# Designing a minibinder against a bacterial phage tail protein

Target, a phage tail protein (possibly a single domain): MSVINRATAHYAAQERLIISVPEWGDESGPLMVHVFPMTMAEVNLMQKIASKKASNIEQAANIIVVKAKDESGKRIFSINDRDKLMQEADYRVVSRIAEKIEEHFFGDLDTHKGNSDATPSDATS

Starting binder: SEEFERLLRALERLVRFLAKLKFDNPYRRRLFRRLKRFKRRMKRRADRGISPEEAERYIEKLYRLMMFVIAVFFDPKEAQEFFRAVAEN

Folding the sequences together gives this model.
């Protein structure tokens, strides 16, 4: 096995956040959104699409199109889906997903069990 | 751990760098407030002493958090300015 394959396997094995999104599911069940640690490509992509004047919902959509993955680690949304998330999706669902992603990265310093839909339990500062 | 202390210093520099920026964006202001809260909590734990196991978890969390913050807050030019400032120390 090449060194690059070991590097990508190490990344894929890292702890991920899983978010259940029933509103965007189908008959087989809720949409399950997987969130992995940041890659350098994702940092570059986020910086490319970010705007200093972006609204809260635009930034929520940016976070989702970059970070929302299926179980295999493939993006669920294309960058072109950003405008549809902003204009044609329920803002409460979009905001909820983005907030869970943010809380994952800012989350509890204690052990986190990775529960879907769960917000990490923490004492507010 | 030397790596944990280095990352904590980098986090402190990141907060100071961001504090000098103007935020016309409510999203960035909210995120900055969260970052300051996280830094305070991390520093309190570091001051009380942490186990080697805690240090490893915190190192991983610090890398993940800082990558996310840089991606969300900085355009490429601002990121270069920040990394230049960190390297000068």
């Amino acid at each position: 096995m090449s060194v690059i394959n070991r590097a990508t396997a190490h990344y894929a094995a890292q702890e991920r956040l899983i978010i259940s999104v029933p509103e965007w599911g189908d008959e087989s069940g809720p949409l399950m959104v997987h969130v992995f640690p940041m890659t350098m490509a994702e940092v570059n992509l986020m910086q490319k699409i970010a705007s200093k004047k972006a609204s809260n919902i635009e930034q929520a959509a940016n976070i989702i199109v970059v970070k929302a993955k299926d179980e295999s680690g493939k993006r669920i949304f294309s960058i072109n889906d950003r405008d549809k998330l902003m204009q044609e999706a329920d803002y409460r669902v979009v905001s909820r997903i983005a907030e869970k992603i943010e809380e994952h990265f800012f989350g509890d310093l204690d052990t986190h069990k990775g529960n879907s839909d769960a917000t990490p339990s923490d004492a507010t500062s | 751990s030397e790596e944990f202390e280095r990352l904590l210093r980098a986090l402190e520099r990141l907060v100071r760098f961001l504090a000098k920026l103007k935020f016309d964006n409510p999203y960035r202001r909210r995120l900055f407030r969260r970052l300051k809260r996280f830094k305070r909590r991390m520093k309190r734990r570091a001051d009380r002493g942490i186990s080697p196991e805690e240090a490893e978890r915190y190192i991983e969390k610090l890398y993940r958090l800082m990558m996310f913050v840089i991606a969300v807050f900085f355009d490429p030019k601002e990121a270069q300015e920040f990394f230049r400032a960190v390297a000068e120390n």

All structures and binding outcomes here are computer predictions, not measurements.

## Trial 1: Y27F and R57Y

When Y27F and R57Y are applied, contact with the target should weaken relative to the incumbent (the best design so far), which remains the starting binder. On binder helix 2, Phe27 keeps the backbone hydrogen bond to target Asn56 and picks up Ile63, but without a hydroxyl it cannot hydrogen-bond to Glu102. Position 57, on helix 3, is peripheral with either side chain. Binder Asp75 also loses its salt bridge to target Lys52, so lost polar contacts may explain the decline.

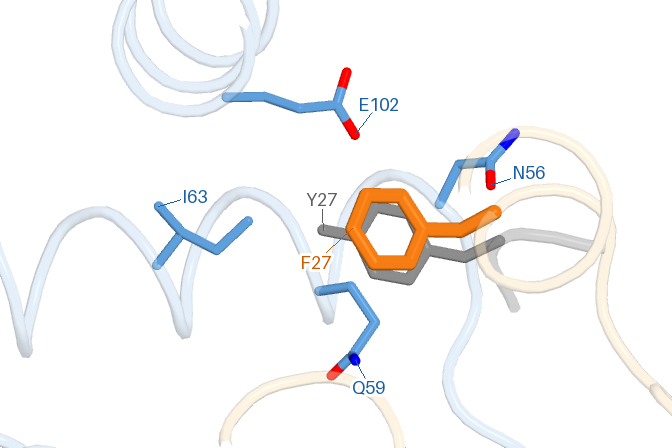
Y27F near target Asn56, Gln59, Ile63 and Glu102, with the old side chain gray, the new one orange and target residues blue. The close-ups each come from a single predicted structure, whose polar contacts are dashed; the text follows the consensus of the predictions, so the two can differ.

## Trial 2: R34Y and V72G

Introduced together, R34Y and V72G are predicted to impair binding severely, and no reliable complex emerges. Binder Arg34 forms salt bridges with target Glu102 and Glu103, which neutral tyrosine cannot reproduce. Val72 only grazes the target, but glycine there could destabilize helix 3.

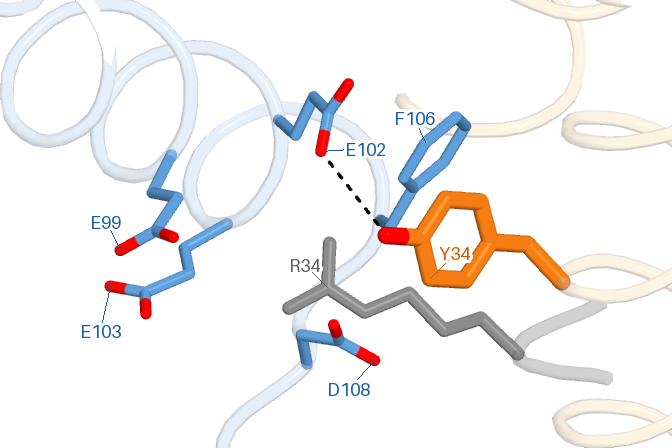
R34Y near target Glu102, Glu103 and Phe106.

## Trial 3: E60T, R64F and I70H

There is reason to expect that E60T, R64F and I70H make binding much weaker. The binding mode becomes uncertain, so only the old helix 3 contacts offer clues. Binder Arg64 hydrogen-bonds to target Gln14, which a phenyl ring cannot do. Glu60 hardly reaches the target, and Ile70 bonds to target Gln47 through its backbone.

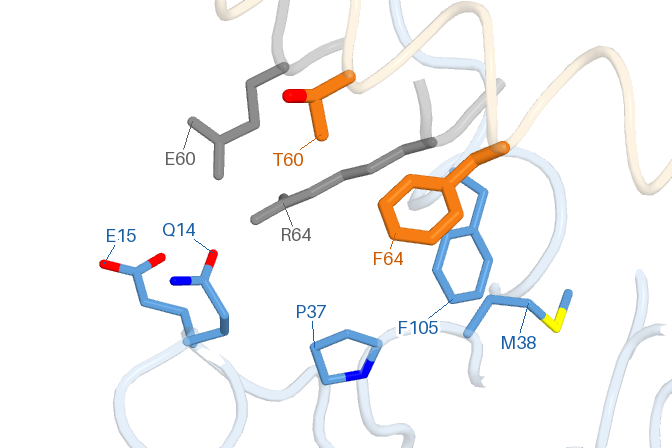
R64F and E60T near target Gln14, Pro37 and Phe105.

## Trial 4: R44P, R57I and V69Q

With R44P, R57I and V69Q in place, the modelled binder falls far short of the incumbent and has no dependable placement. Binder Arg44 and Arg57 are marginal to the interface, but proline may disrupt helix 2. V69Q also puts a polar amide where valine rests against target Phe106.

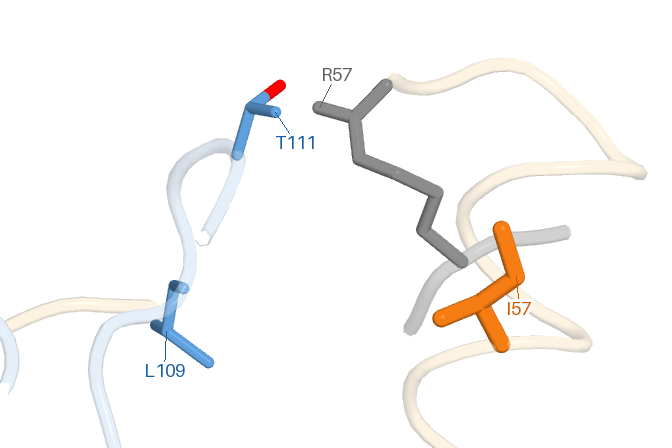
R57I near target Leu109 and Thr111, with the variant overlaid on the earlier design's pose.

## Trial 5: R57M and F68L

When R57M and F68L are introduced, the predicted complex is much weaker and its geometry unresolved. Binder Phe68 sits among target Met38, Glu102, Phe105 and Phe106, a site that the smaller leucine may underfill. Since Arg57 merely brushes the target, F68L is the likelier cause.

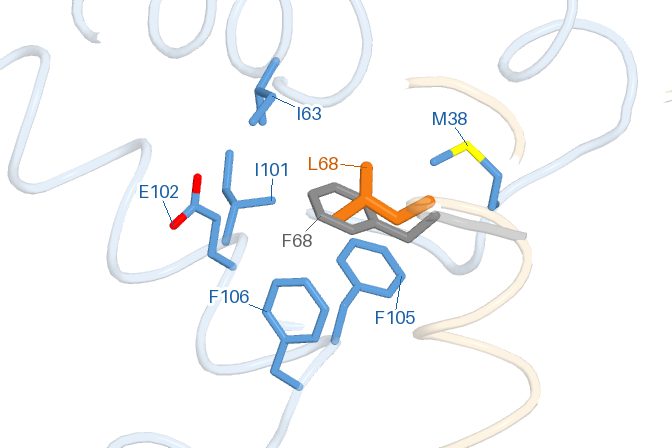
F68L near target Met38, Glu102, Phe105 and Phe106.

## Trial 6: R30I, R40K and R64K

Once R30I, R40K and R64K are applied, contact with the target should weaken sharply, and no credible arrangement is found. Isoleucine cannot keep the salt bridge from binder Arg30 to target Glu102. Lysine preserves the charge at 64 but perhaps not the hydrogen bond to target Gln14. Binder Arg40 has no stable contact to lose.

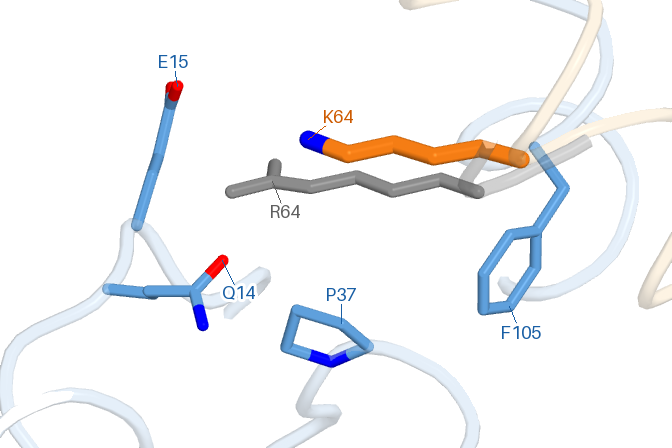
R64K near target Gln14, Pro37 and Phe105.

## Trial 7: L31V, M67R and F68Y

In this binder, L31V, M67R and F68Y are predicted to impair binding greatly, leaving no trustworthy structure. Each disturbs nonpolar packing. Valine shortens the side chain facing target Phe106, arginine brings charge to target Met38 and Met40, and tyrosine adds a hydroxyl to the closely surrounded ring at 68.

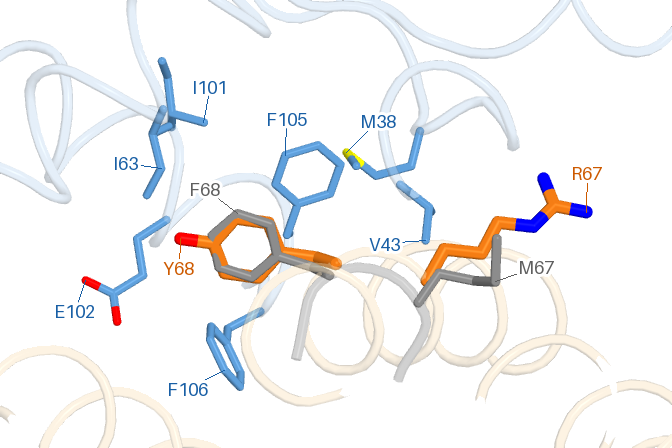
F68Y and M67R near target Met38, Val43, Phe105 and Phe106.

## Trial 8: P26Y, Y27I and R34W

We can expect P26Y, Y27I and R34W to make binding far weaker, with no well-defined complex. Binder Pro26 only skims target Asn56, but the other mutations remove the Tyr27 hydroxyl and the Arg34 charge, both of which engage target Glu102. As in trial 2, an aromatic ring may be a poor substitute beside this acidic patch.

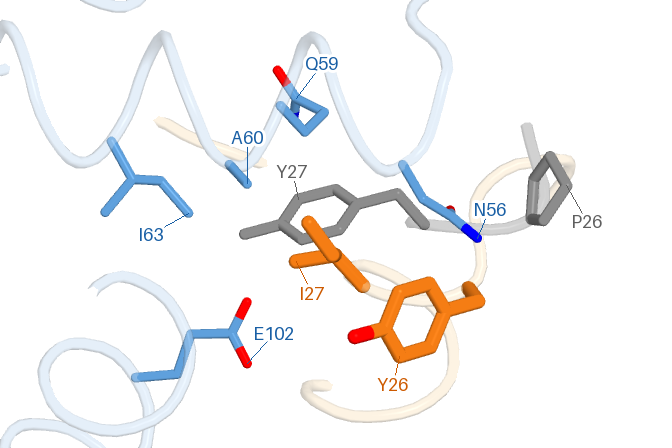
Y27I and P26Y near target Asn56, Gln59 and Glu102.

## Trial 9: N25T and R64Q

With N25T and R64Q in place, the binder is predicted to outbind the incumbent by a wide margin, and both mutations are carried forward. In the loop before helix 2, Thr25 trades a hydrogen bond to the backbone of target Ala54 for packing on Lys53. Binder Gln64 gives up target Gln14, still lies against Pro37 and Phe105, and now hydrogen-bonds to the Met38 backbone. Its shorter, neutral amide may suit this site, and the Gln14 bond is evidently dispensable.

Elsewhere, binder Arg41 bonds to the backbone of target Phe106, and binder Arg45 and Tyr58 engage target Asp108, while Ile70 loses its backbone bond. The gain cannot be assigned to either mutation alone.

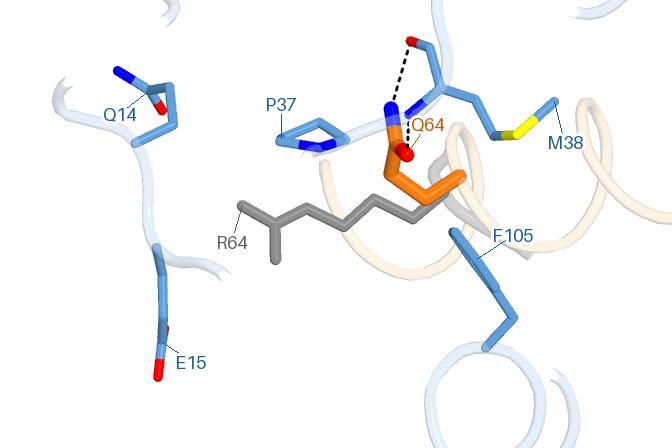
R64Q near target Gln14, Pro37, Met38 and Phe105.

## Trial 10: R57Y and I70V

When R57Y and I70V are introduced, the computed complex is weaker, so the incumbent stays. Both helix 3 positions make only glancing contact before and after. The cost may be indirect: the new polar contacts of binder Arg41, Arg45 and Tyr58 disappear, although binder Lys61 gains a salt bridge to target Asp108.

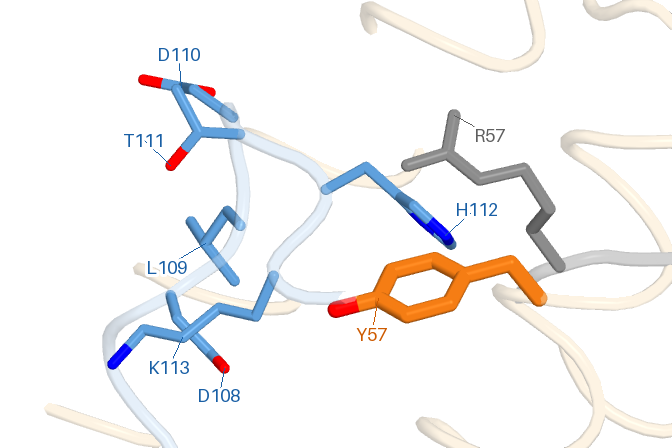
R57Y near target Asp108, Leu109 and Lys113.

## Trial 11: K61L and F73L

When K61L and F73L are applied, contact with the target should stay about as strong, and the incumbent is retained. Leucine cannot make the hydrogen bonds from binder Lys61 to the backbone of target His104, Phe105 and Gly107, and the polar contacts of binder Arg41, Arg45 and Tyr58 go too. New packing by binder Phe38, Met42 and Arg45 on target Leu109 may compensate. Position 73 loses only a faint touch on target Lys52.

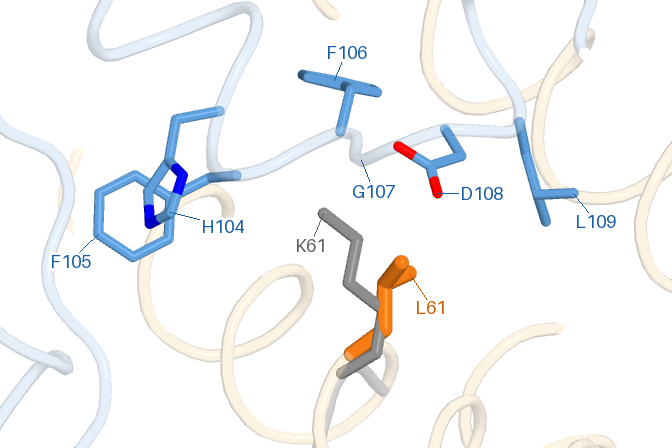
K61L near target His104, Phe105, Gly107 and Leu109.

## Trial 12: Q64Y and L65I

Introduced into the incumbent, Q64Y and L65I are predicted to impair binding drastically, with no convincing fit. Bulky tyrosine probably cannot reproduce the bond from binder Gln64 to the target Met38 backbone. Isoleucine, branched nearer the backbone, may fit target Phe106 less well than Leu65.

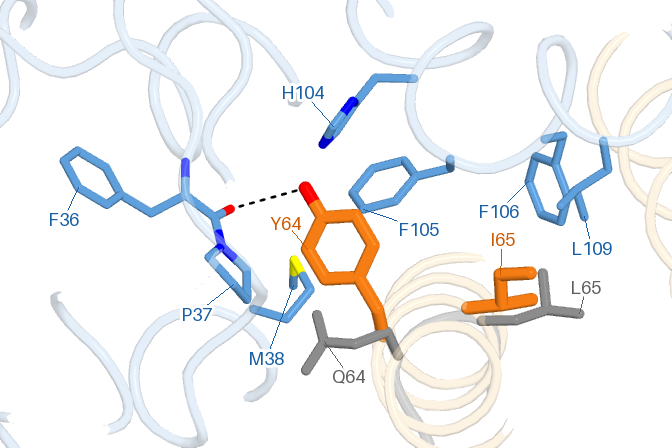
Q64Y and L65I near target Pro37, Met38, Phe105 and Phe106.

## Trial 13: Y27F, F38Y, R41E and V72L

There is reason to expect that Y27F, F38Y, R41E and V72L make binding stronger, and this variant becomes the incumbent. Binder Leu72 reaches farther than valine and packs against target Met46 and Ile63. Phe27 also meets Ile63, while losing its hydrogen bonds to target Asn56 and Glu102. Binder Tyr38 adds target Leu109 to its Phe106 contact, and Glu41 leans on Leu109 in place of arginine's polar contacts with Phe106 and Asp108.

Added nonpolar packing plausibly outweighs the lost polar bonds. Y27F also appears in the weaker trial 1, so its own effect remains unknown.

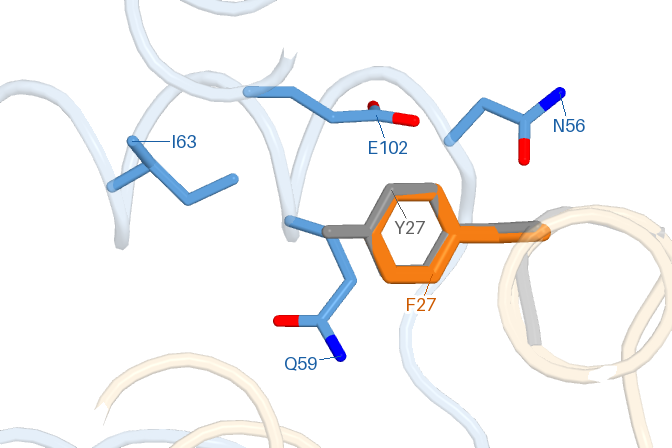
Y27F near target Asn56, Gln59, Ile63 and Glu102.

## Trial 14: R45K and M67A

With R45K and M67A in place, the modelled binder underperforms the incumbent, and both are discarded. Binder Met67 spans target Met38, Thr39, Met40 and Val43, whereas alanine reaches only Met38, a likely source of the loss. Binder Lys45 exchanges a hydrogen bond to the target Leu109 backbone for a salt bridge with Asp110.

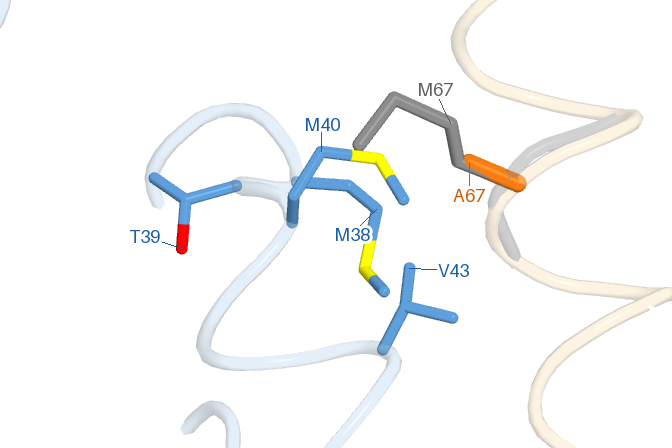
M67A near target Met38, Thr39, Met40 and Val43.

## Trial 15: F17Y, F73L and E78Q

When F17Y, F73L and E78Q are introduced, the predicted complex is tighter, and all three are kept. Their own contacts do not explain why. None of the new side chains touches the target steadily, and E78Q, on helix 4, removes a salt bridge to target Lys52. The benefit may be indirect, as binder Arg34, Tyr58 and Ile70 gain contacts with target Asp110, Leu109 and Gln47, respectively.

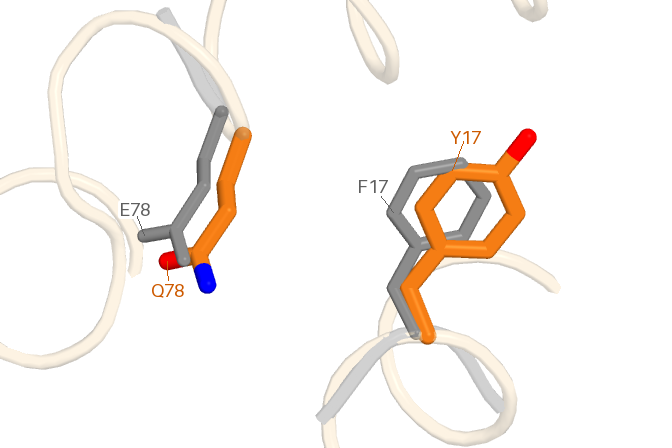
E78Q and F17Y, with the previous binder overlaid on the variant's pose and no target residue close enough to draw.

## Trial 16: L31F, R37K, R45H and L72Q

When L31F, R37K, R45H and L72Q are applied, contact with the target should weaken, so the incumbent stands. Binder Phe31 and Gln72 keep the earlier packing and both add contact with target Gln59. His45 still rests on target Leu109, and position 37 stays off the interface. However, the binder shifts, losing the Arg34 salt bridge to target Asp110 and the Ile70 bond to target Gln47. The larger ring at 31, or the polar amide beside target Met46 and Ile63, may be responsible.

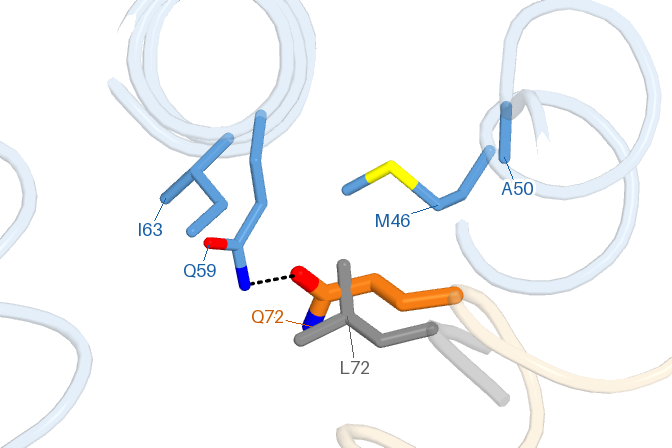
L72Q near target Met46, Gln59 and Ile63.

## Trial 17: R30E, R33T, Y38D and F68Q

Together, R30E, R33T, Y38D and F68Q are predicted to impair binding severely, and the binder finds no reliable position. R30E places like charge beside target Glu102, while Y38D and F68Q replace rings on target Phe106 with polar groups. Binder Arg33 has no steady partner.

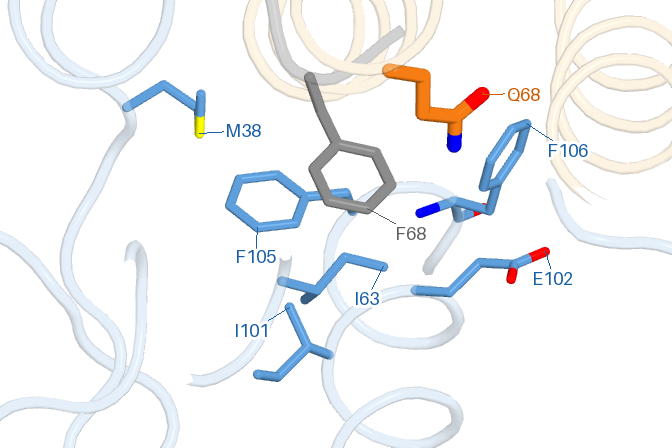
F68Q near target Met38, Phe105 and Phe106, with the variant overlaid on the earlier design's pose.

## The final design

The best design comes from trial 15 and carries F17Y, N25T, Y27F, F38Y, R41E, R64Q, V72L, F73L and E78Q. Its interface is modelled with confidence, and its predicted binding is far stronger than the starting binder's.

Final binder: SEEFERLLRALERLVRYLAKLKFDTPFRRRLFRRLKRYKREMKRRADRGISPEEAERYIEKLYQLMMFVIALLFDPKQAQEFFRAVAEN

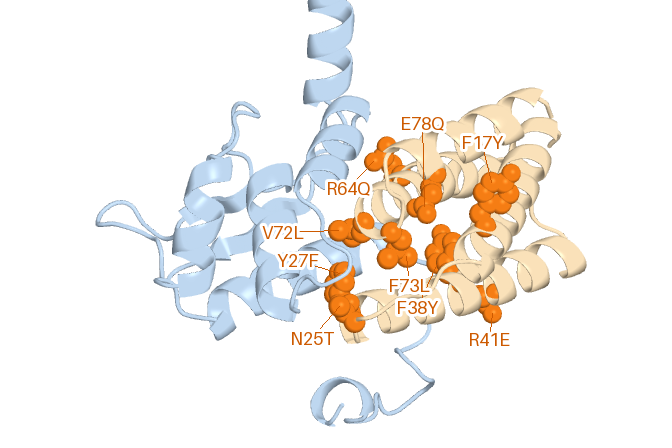
The final complex, with the target pale blue, the binder pale orange and side chains that differ from the start as orange spheres.

## What this target wants from a binder

The predictions favor a nonpolar core around target Phe105 and Phe106, built from binder Leu31, Leu65, Phe68 and Val69. Every variant replacing Phe68 fares far worse, though none changes it alone. Long hydrophobic side chains suit binder position 67, against target Met38, Met40 and Val43, and position 72, against Met46 and Ile63. Binder Tyr38, Met42 and Tyr58 cover target Leu109.

Around this core, the predictions favor arginine at binder positions 30 and 34, facing the acidic patch of target Glu102 and Glu103, and glutamine at 64, bonding to the target Met38 backbone.

They disfavor removing those positive charges, placing aromatic rings at 64, making core side chains smaller or more polar, and putting proline or glycine within the binding helices. Because every trial combines mutations, each of these preferences remains an inference.